Nanobody recognition of Protein Smf from Geodia barretti

Target sequence: MTTSTDQAKYWVAFNRISTIGRARFAILESYFGDLETAWRAGSSDLAAAGLDQRSVRAIVSRRPSISPDAEWERLEKLGIDAITVRDPAYPSLLREVYDYPPVLYVKAQYPA

Starting nanobody, numbered sequentially along the chain: QVQLQESGGGLVQAGGSLRLSCAASGSISNIYLMGWYRQAPGKEREFVAGINWNGGTFYADSVKGRFTISRDNAKNTVYLQMNSLKPEDTAVYYCAVLVRLGDGSIGGGPVFEYYWGQGTQVTVSS

Folding the sequences together gives this model.
Amino acid sequence: MTTSTDQAKYWVAFNRISTIGRARFAILESYFGDLETAWRAGSSDLAAAGLDQRSVRAIVSRRPSISPDAEWERLEKLGIDAITVRDPAYPSLLREVYDYPPVLYVKAQYPA
Amino acid sequence: QVQLQESGGGLVQAGGSLRLSCAASGSISNIYLMGWYRQAPGKEREFVAGINWNGGTFYADSVKGRFTISRDNAKNTVYLQMNSLKPEDTAVYYCAVLVRLGDGSIGGGPVFEYYWGQGTQVTVSS
Repeated sequence: MTTSTDQAKYWVAFNRISTIGRARFAILESYFGDLETAWRAGSSDLAAAGLDQRSVRAIVSRRPSISPDAEWERLEKLGIDAITVRDPAYPSLLREVYDYPPVLYVKAQYPA
Repeated sequence: QVQLQESGGGLVQAGGSLRLSCAASGSISNIYLMGWYRQAPGKEREFVAGINWNGGTFYADSVKGRFTISRDNAKNTVYLQMNSLKPEDTAVYYCAVLVRLGDGSIGGGPVFEYYWGQGTQVTVSS
């Protein structure tokens, strides 16, 4: 599954929440189908997806202060690409590291 | 800025060996991962081997047991020893490095730079 540009900003937004790592990204993606839907979900649906209570509270408490659009604009302003683990551009080399990040932040240095 | 200089490619008969080198220079204090990819004509670029900052190594299944990645920290150089070469190993081999920038100011983790070499041709004749 390839993460579209319109969906990537929700990956960046969830990545601002420190309790949400690769395992919880997988839970959210599996249950909701995409992270935009997950971002809009209420606490009861987040719990039903299988998130622990601490993670549900972290999402609910942090979400009002995080704007996916604003986060994306800030990355663009800094010249930083956000590459999700679902993107073909995500380095295969990094996939082999045990605790790989679900979102990789890269200054644009793509192959010629 | 990181510069990568690849060497060691060439023409070799099946069953032979080659050793590829990739020397990194410039702003190299925070190299996180180094590795090799290859691209055969008409095919997508594929992972071959990698080595992380703590010395852990990883290999594509197609090269396990035949290729060995290593590095010399004093020279900031990574090597790929390729033994028992087969015609299907024919490709342009690219060195790649992932350098960790020391700035987490974006609020979601470290930022990296990803560098590629120009490639070195390996041709294995039958």

All structures and outcomes here came from a predictive model, and real binding may differ.

1. The CDR3 mutation P110->L gave a poorer predicted binder. Both side chains only grazed target Y105, but neighbouring binder V111 lost contact with target V106. Proline's rigidity may have helped shape the loop. The parent sequence, the best design so far, was kept.

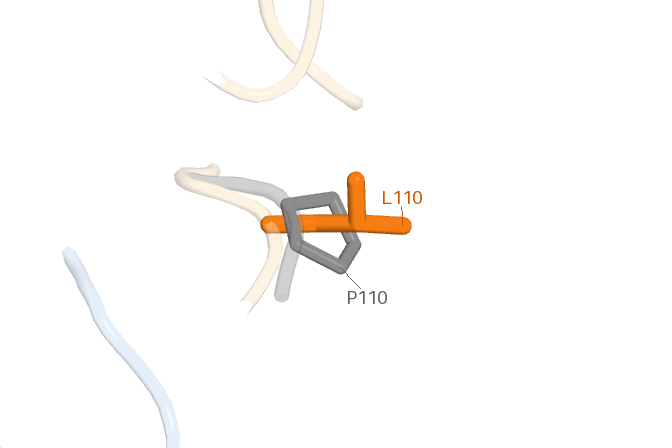
P110->L, with the old side chain gray and the new one orange; target residues, blue in the close-ups, are too distant to appear here. These views use one predicted model apiece and draw its polar contacts as dashes; the text counts only contacts that most of the models share.

2. With I106->D in CDR3, the modelled interaction got weaker. Isoleucine had rested against target Y105, its backbone hydrogen-bonding to R74. Aspartate instead touched R74 and made a backbone bond to target R16, while binder G107 lost its own bond to R16. A charge probably suited this largely nonpolar patch poorly, and the parent stayed.

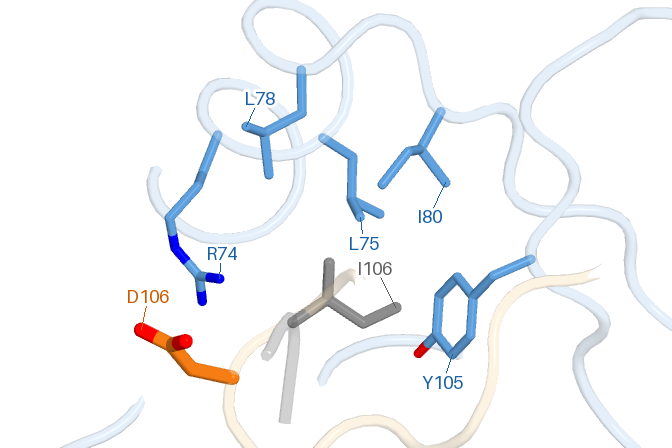
I106->D beside target R74, L75, L78, I80 and Y105.

3. I106->V left predicted binding about the same. Valine gave up the backbone bond to target R74 but nestled against L75, I80 and Y105, as the nearby binder glycines rearranged their hydrogen bonds. Either branched hydrocarbon apparently served, and the parent was unchanged.

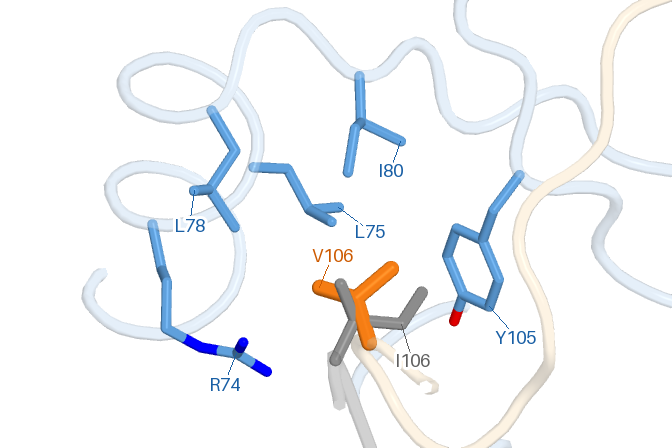
I106->V beside target R74, L75, L78, I80 and Y105.

4. Together, the CDR3 mutations G107->D and Y114->D were predicted to destabilize the complex greatly. The G107 backbone had bonded to target R16, and Y114 had lain against target P91. The model could no longer place the mutant reliably, so no new contacts could be read. Both mutations were dropped.

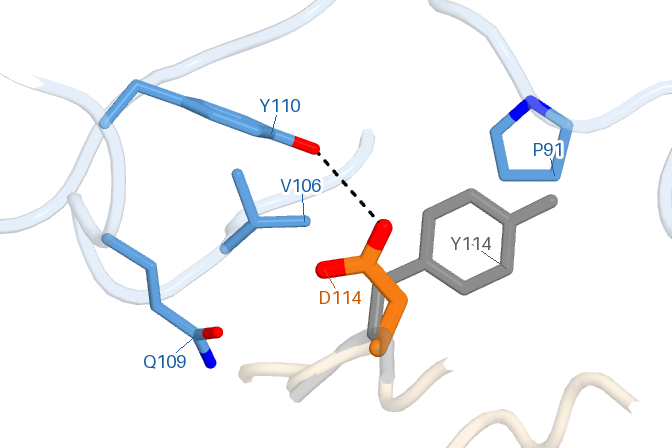
Y114->D from the double mutant, near target P91, V106, Q109 and Y110.

5. Y114->D alone also made a far poorer predicted binder, again with no dependable placement. This mutation was thus enough to explain the previous step, leaving the effect of G107->D unknown. Exchanging an aromatic ring beside target P91 for a small charged group probably removed important nonpolar packing. The parent kept its tyrosine.

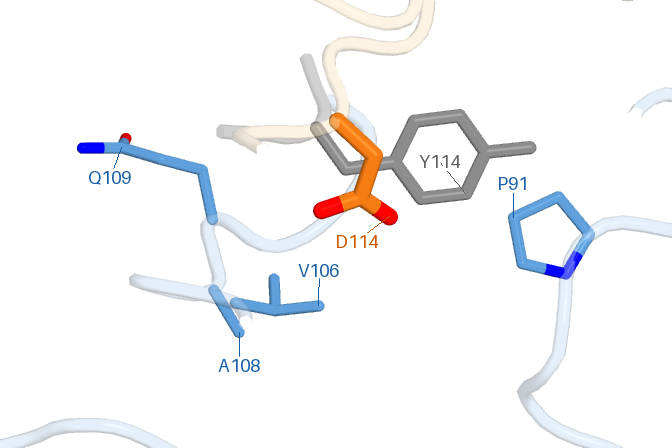
Y114->D near target P91, V106, A108 and Q109.

6. The modelled interaction got stronger when I106->V was combined with G109->R in CDR3. Valine touched target L75 and Y105. Where glycine had only skimmed Y105, arginine lay along Y105 and N15, hydrogen-bonding to N15 and to the backbone of target N15, I17 and I20. Binder G107 and G108 lost their backbone bonds. Since valine alone had been neutral, the gain probably came from arginine, whose long side chain can donate hydrogen bonds to several carbonyls. This design became the parent sequence.

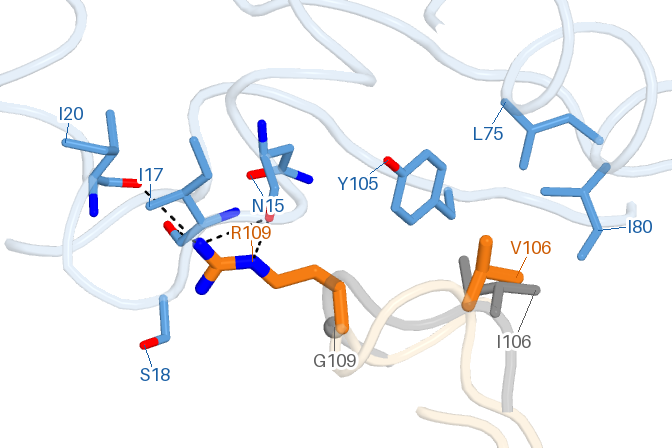
I106->V and G109->R among target N15, I17, S18, I20, L75, I80 and Y105.

7. N52->T in CDR2 made no clear difference to predicted binding. Asparagine had no persistent target contact in this parent, and threonine only brushed target V97, so little was exchanged. The mutation was not retained.

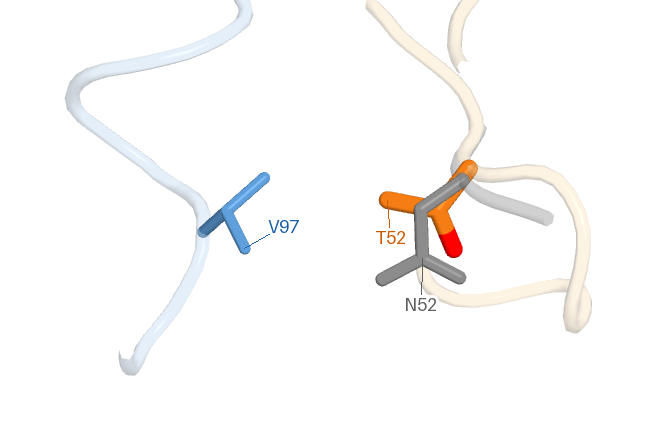
N52->T near target V97.

8. Pairing Y32->F in CDR1 with V106->T in CDR3 produced a poorer predicted binder. Either ring at position 32 scarcely reached target L94. Threonine kept valine's contact with target Y105 but lost L75. A hydroxyl may have been unwelcome in this nonpolar patch, although the mutations were not separated. Neither was kept.

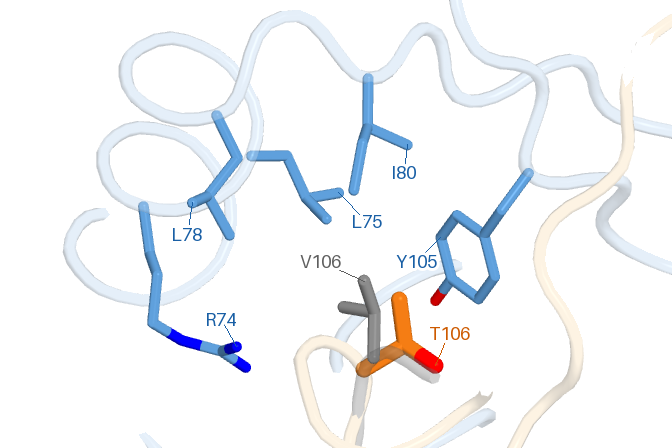
V106->T beside target R74, L75, L78, I80 and Y105.

9. L33->F in CDR1 and L101->P in CDR3 were jointly predicted to destabilize the complex. L33 had met target L93, L94 and V97, whereas phenylalanine met P91 and L93. Proline lost the contact L101 had made with target K107. The nanobody shifted, and its framework Y37 lost hydrogen bonds to the backbone of target S92 and L93. The bulkier ring, the stiffer loop or both may have been responsible, and the parent stayed.

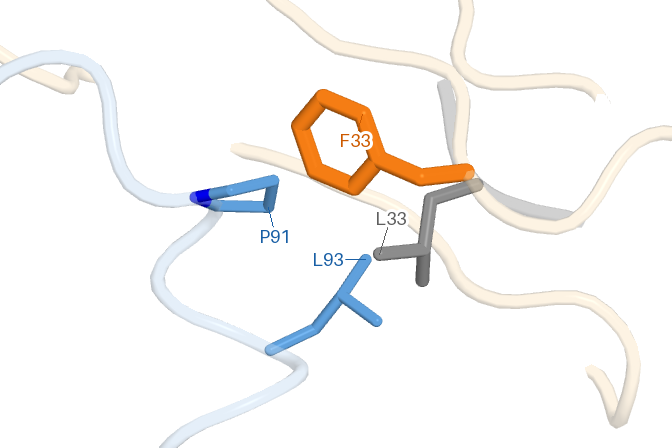
L33->F near target P91 and L93, with the old binder overlaid on the new pose.

10. F58->D in CDR2 yielded a better predicted binder. Phenylalanine had leaned on L93 and E96 in a target helix. Aspartate still touched L93 and added a hydrogen bond to target S92. Binder N52 now bonded to the L93 backbone, while Y37 lost its bonds to this helix. The short polar side chain seemed to allow a more favorable seating, and the mutation entered the parent sequence.

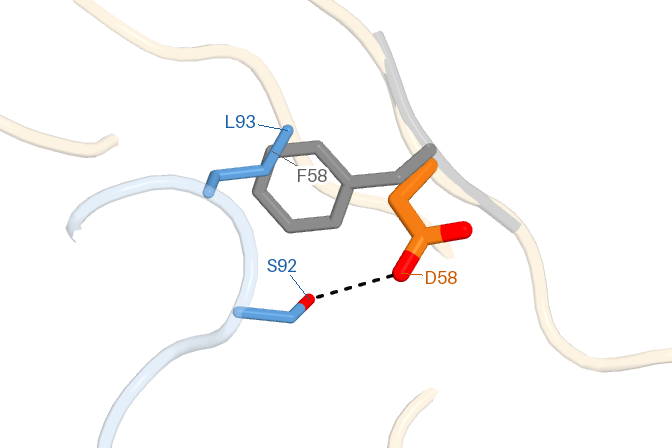
F58->D beside target S92 and L93, with the old binder overlaid on the new pose.

11. The modelled interaction got weaker with D58->V. Valine touched target S92, L93 and E96 but could not reproduce aspartate's hydrogen bond to S92. Binder N52 and R109 also lost bonds to the backbone of target L93 and I17, respectively. Nonpolar contact apparently did not compensate, so aspartate remained.

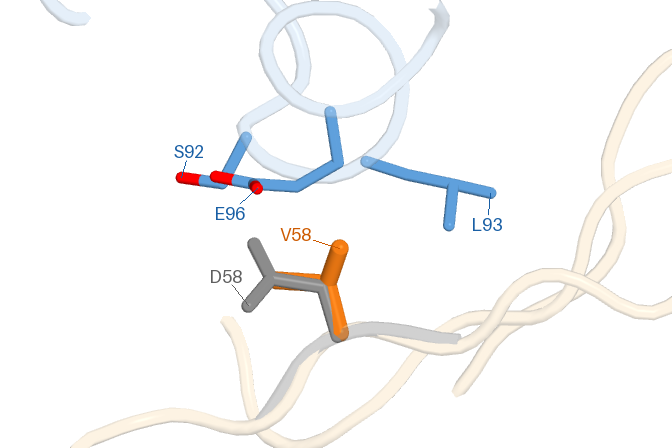
D58->V beside target S92, L93 and E96, with the old binder overlaid on the new pose.

12. Two CDR2 mutations, G50->L and D58->T, made a far poorer predicted binder. Glycine had lain just within reach of target L93, whereas leucine pressed against E96. Threonine only grazed E96, giving up aspartate's contacts with target S92 and L93, and binder N52 also let go of L93. Added bulk may have compounded the lost hydrogen bonds, but neither mutation was tested alone. Both were discarded.

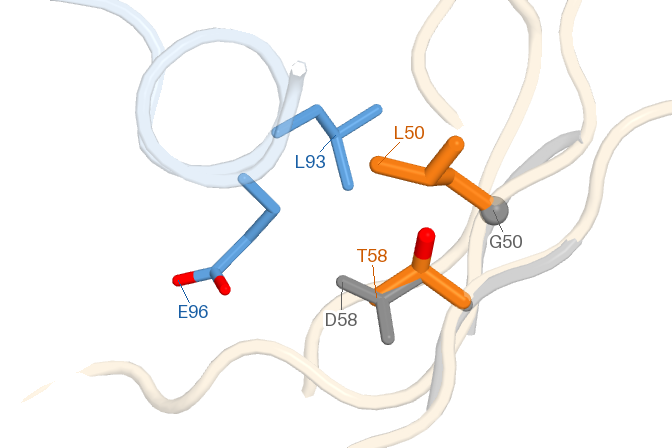
G50->L and D58->T near target L93 and E96, with the old binder overlaid on the new pose.

13. D58->W was predicted to destabilize the complex. Tryptophan covered target L93, E96 and V97 and bonded to the L93 backbone, and binder Y37 regained its bond to the S92 backbone. However, the bonds from binder position 58 to S92 and from N52 to L93 disappeared. Among the residues tried at 58, only aspartate supported that pairing, which seemed to matter more than size. The parent was retained.

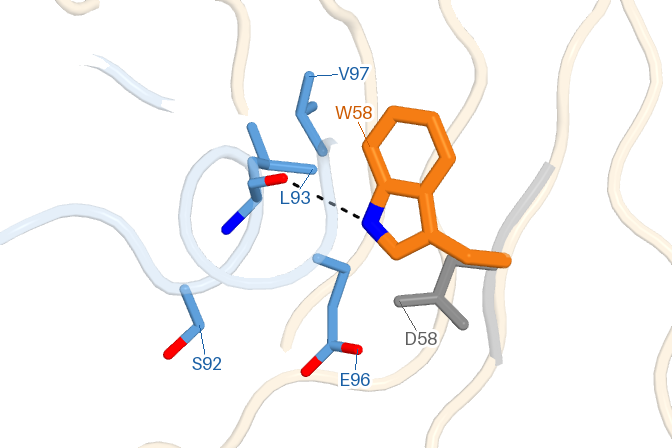
D58->W beside target S92, L93, E96 and V97, with the old binder overlaid on the new pose.

14. L33->I in CDR1 with G102->D in CDR3 was predicted to stabilize the complex. Isoleucine kept leucine's contacts with target L93 and L94 but left P91, and binder F112 gained contact with target V106. Position 102 had no lasting target contact before or after. These small changes did not clearly explain the gain or assign it to either mutation. Both joined the parent sequence.

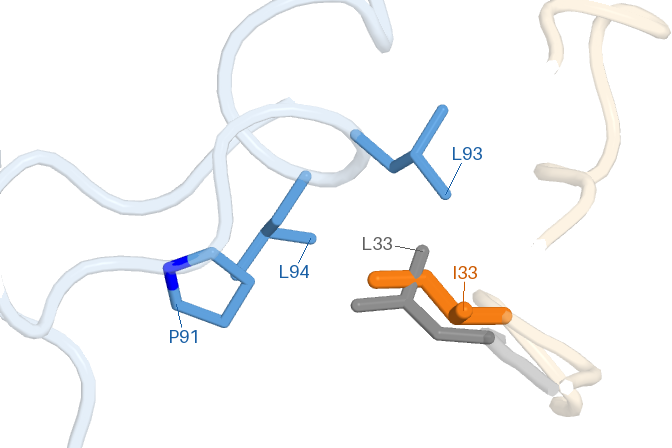
L33->I beside target P91, L93 and L94.

15. With Y32->F in CDR1 and G50->H in CDR2, the modelled interaction got much weaker. In this parent, Y32 touched target L94, V97 and D99 and hydrogen-bonded to D99. Phenylalanine, lacking the hydroxyl, kept only L94. Histidine pressed against target L93, which glycine had only skimmed, while binder I33 lost that contact and N52 and N54 lost bonds to the target backbone. The missing hydroxyl, crowding at position 50 or both could have been the cause. Neither mutation was kept.

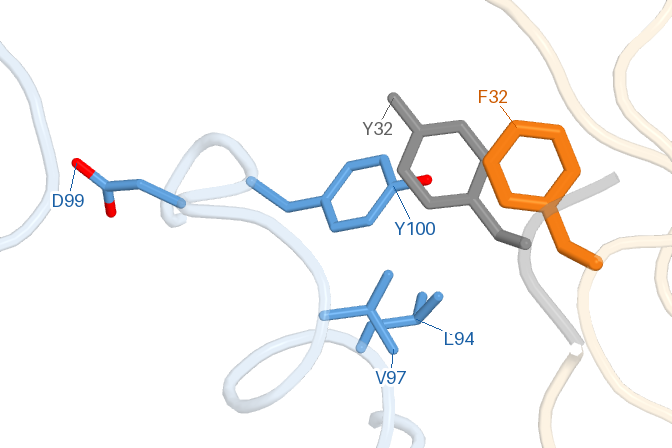
Y32->F near target L94, V97, D99 and Y100.

16. Predicted binding was essentially unchanged by T57->S in CDR2. Both residues made only glancing contact with target L93, so threonine's methyl group probably contributed little. The parent stayed.

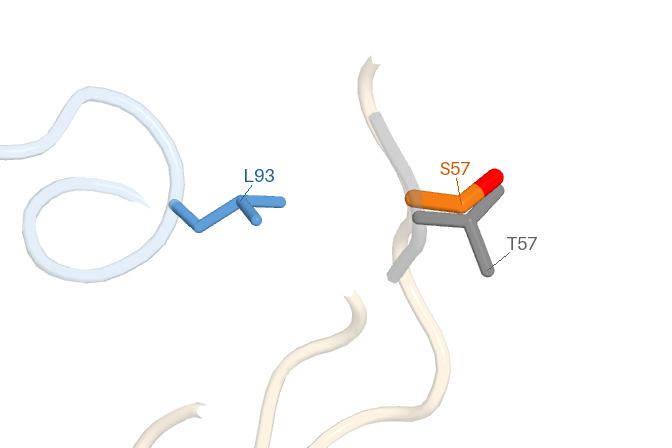
T57->S near target L93.

17. N54->V in CDR2 gave a comparable predicted binder. Asparagine's hydrogen bond to the backbone of target E96 was traded for nonpolar contact with target V97, apparently an even exchange. The parent kept asparagine.

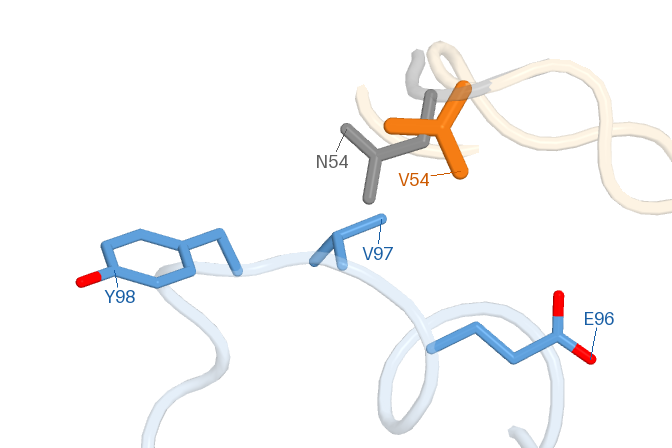
N54->V near target E96, V97 and Y98.

The best design came from step 14 and carried L33->I, F58->D, G102->D, I106->V and G109->R. It was a far better predicted binder than the starting nanobody, with a confidently modelled interface.

Final sequence: QVQLQESGGGLVQAGGSLRLSCAASGSISNIYIMGWYRQAPGKEREFVAGINWNGGTDYADSVKGRFTISRDNAKNTVYLQMNSLKPEDTAVYYCAVLVRLDDGSVGGRPVFEYYWGQGTQVTVSS

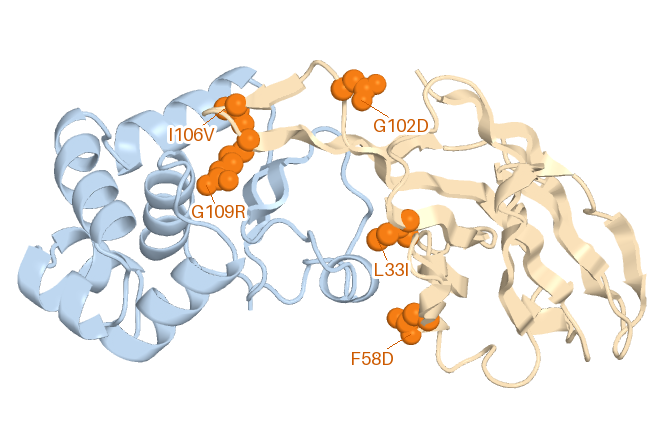
The final complex, with the target pale blue, the binder pale orange and the side chains that differ from the start as orange spheres.

The predictions favored a binder that gripped two target regions. Around the target's L104–V106 strand, binder F112 supplied an aromatic ring and backbone pairing with Y105 and K107. Branched nonpolar residues at binder 106 and 111 covered target I80 and Y105, while arginine at 109 reached the backbone of target N15, I17 and I20. Aromatic Y114 and W116 lay against the loop around target Y110.

Along the target's S92–D99 stretch, the model favored an aliphatic residue at binder 33 against L93 and L94, with polar partners around it: aspartate at 58 for S92, N52 for the L93 backbone and Y32 for D99. Binder positions 54 and 57 tolerated the substitutions tried.

The predictions argued most strongly against aspartate at binder 114, and also against aspartate at 106, leucine at 110 and hydrophobic residues at 58. Bulk at 50, phenylalanine at 32 or 33, proline at 101 and threonine at 106 were disfavored only in combinations, so their individual effects remained uncertain.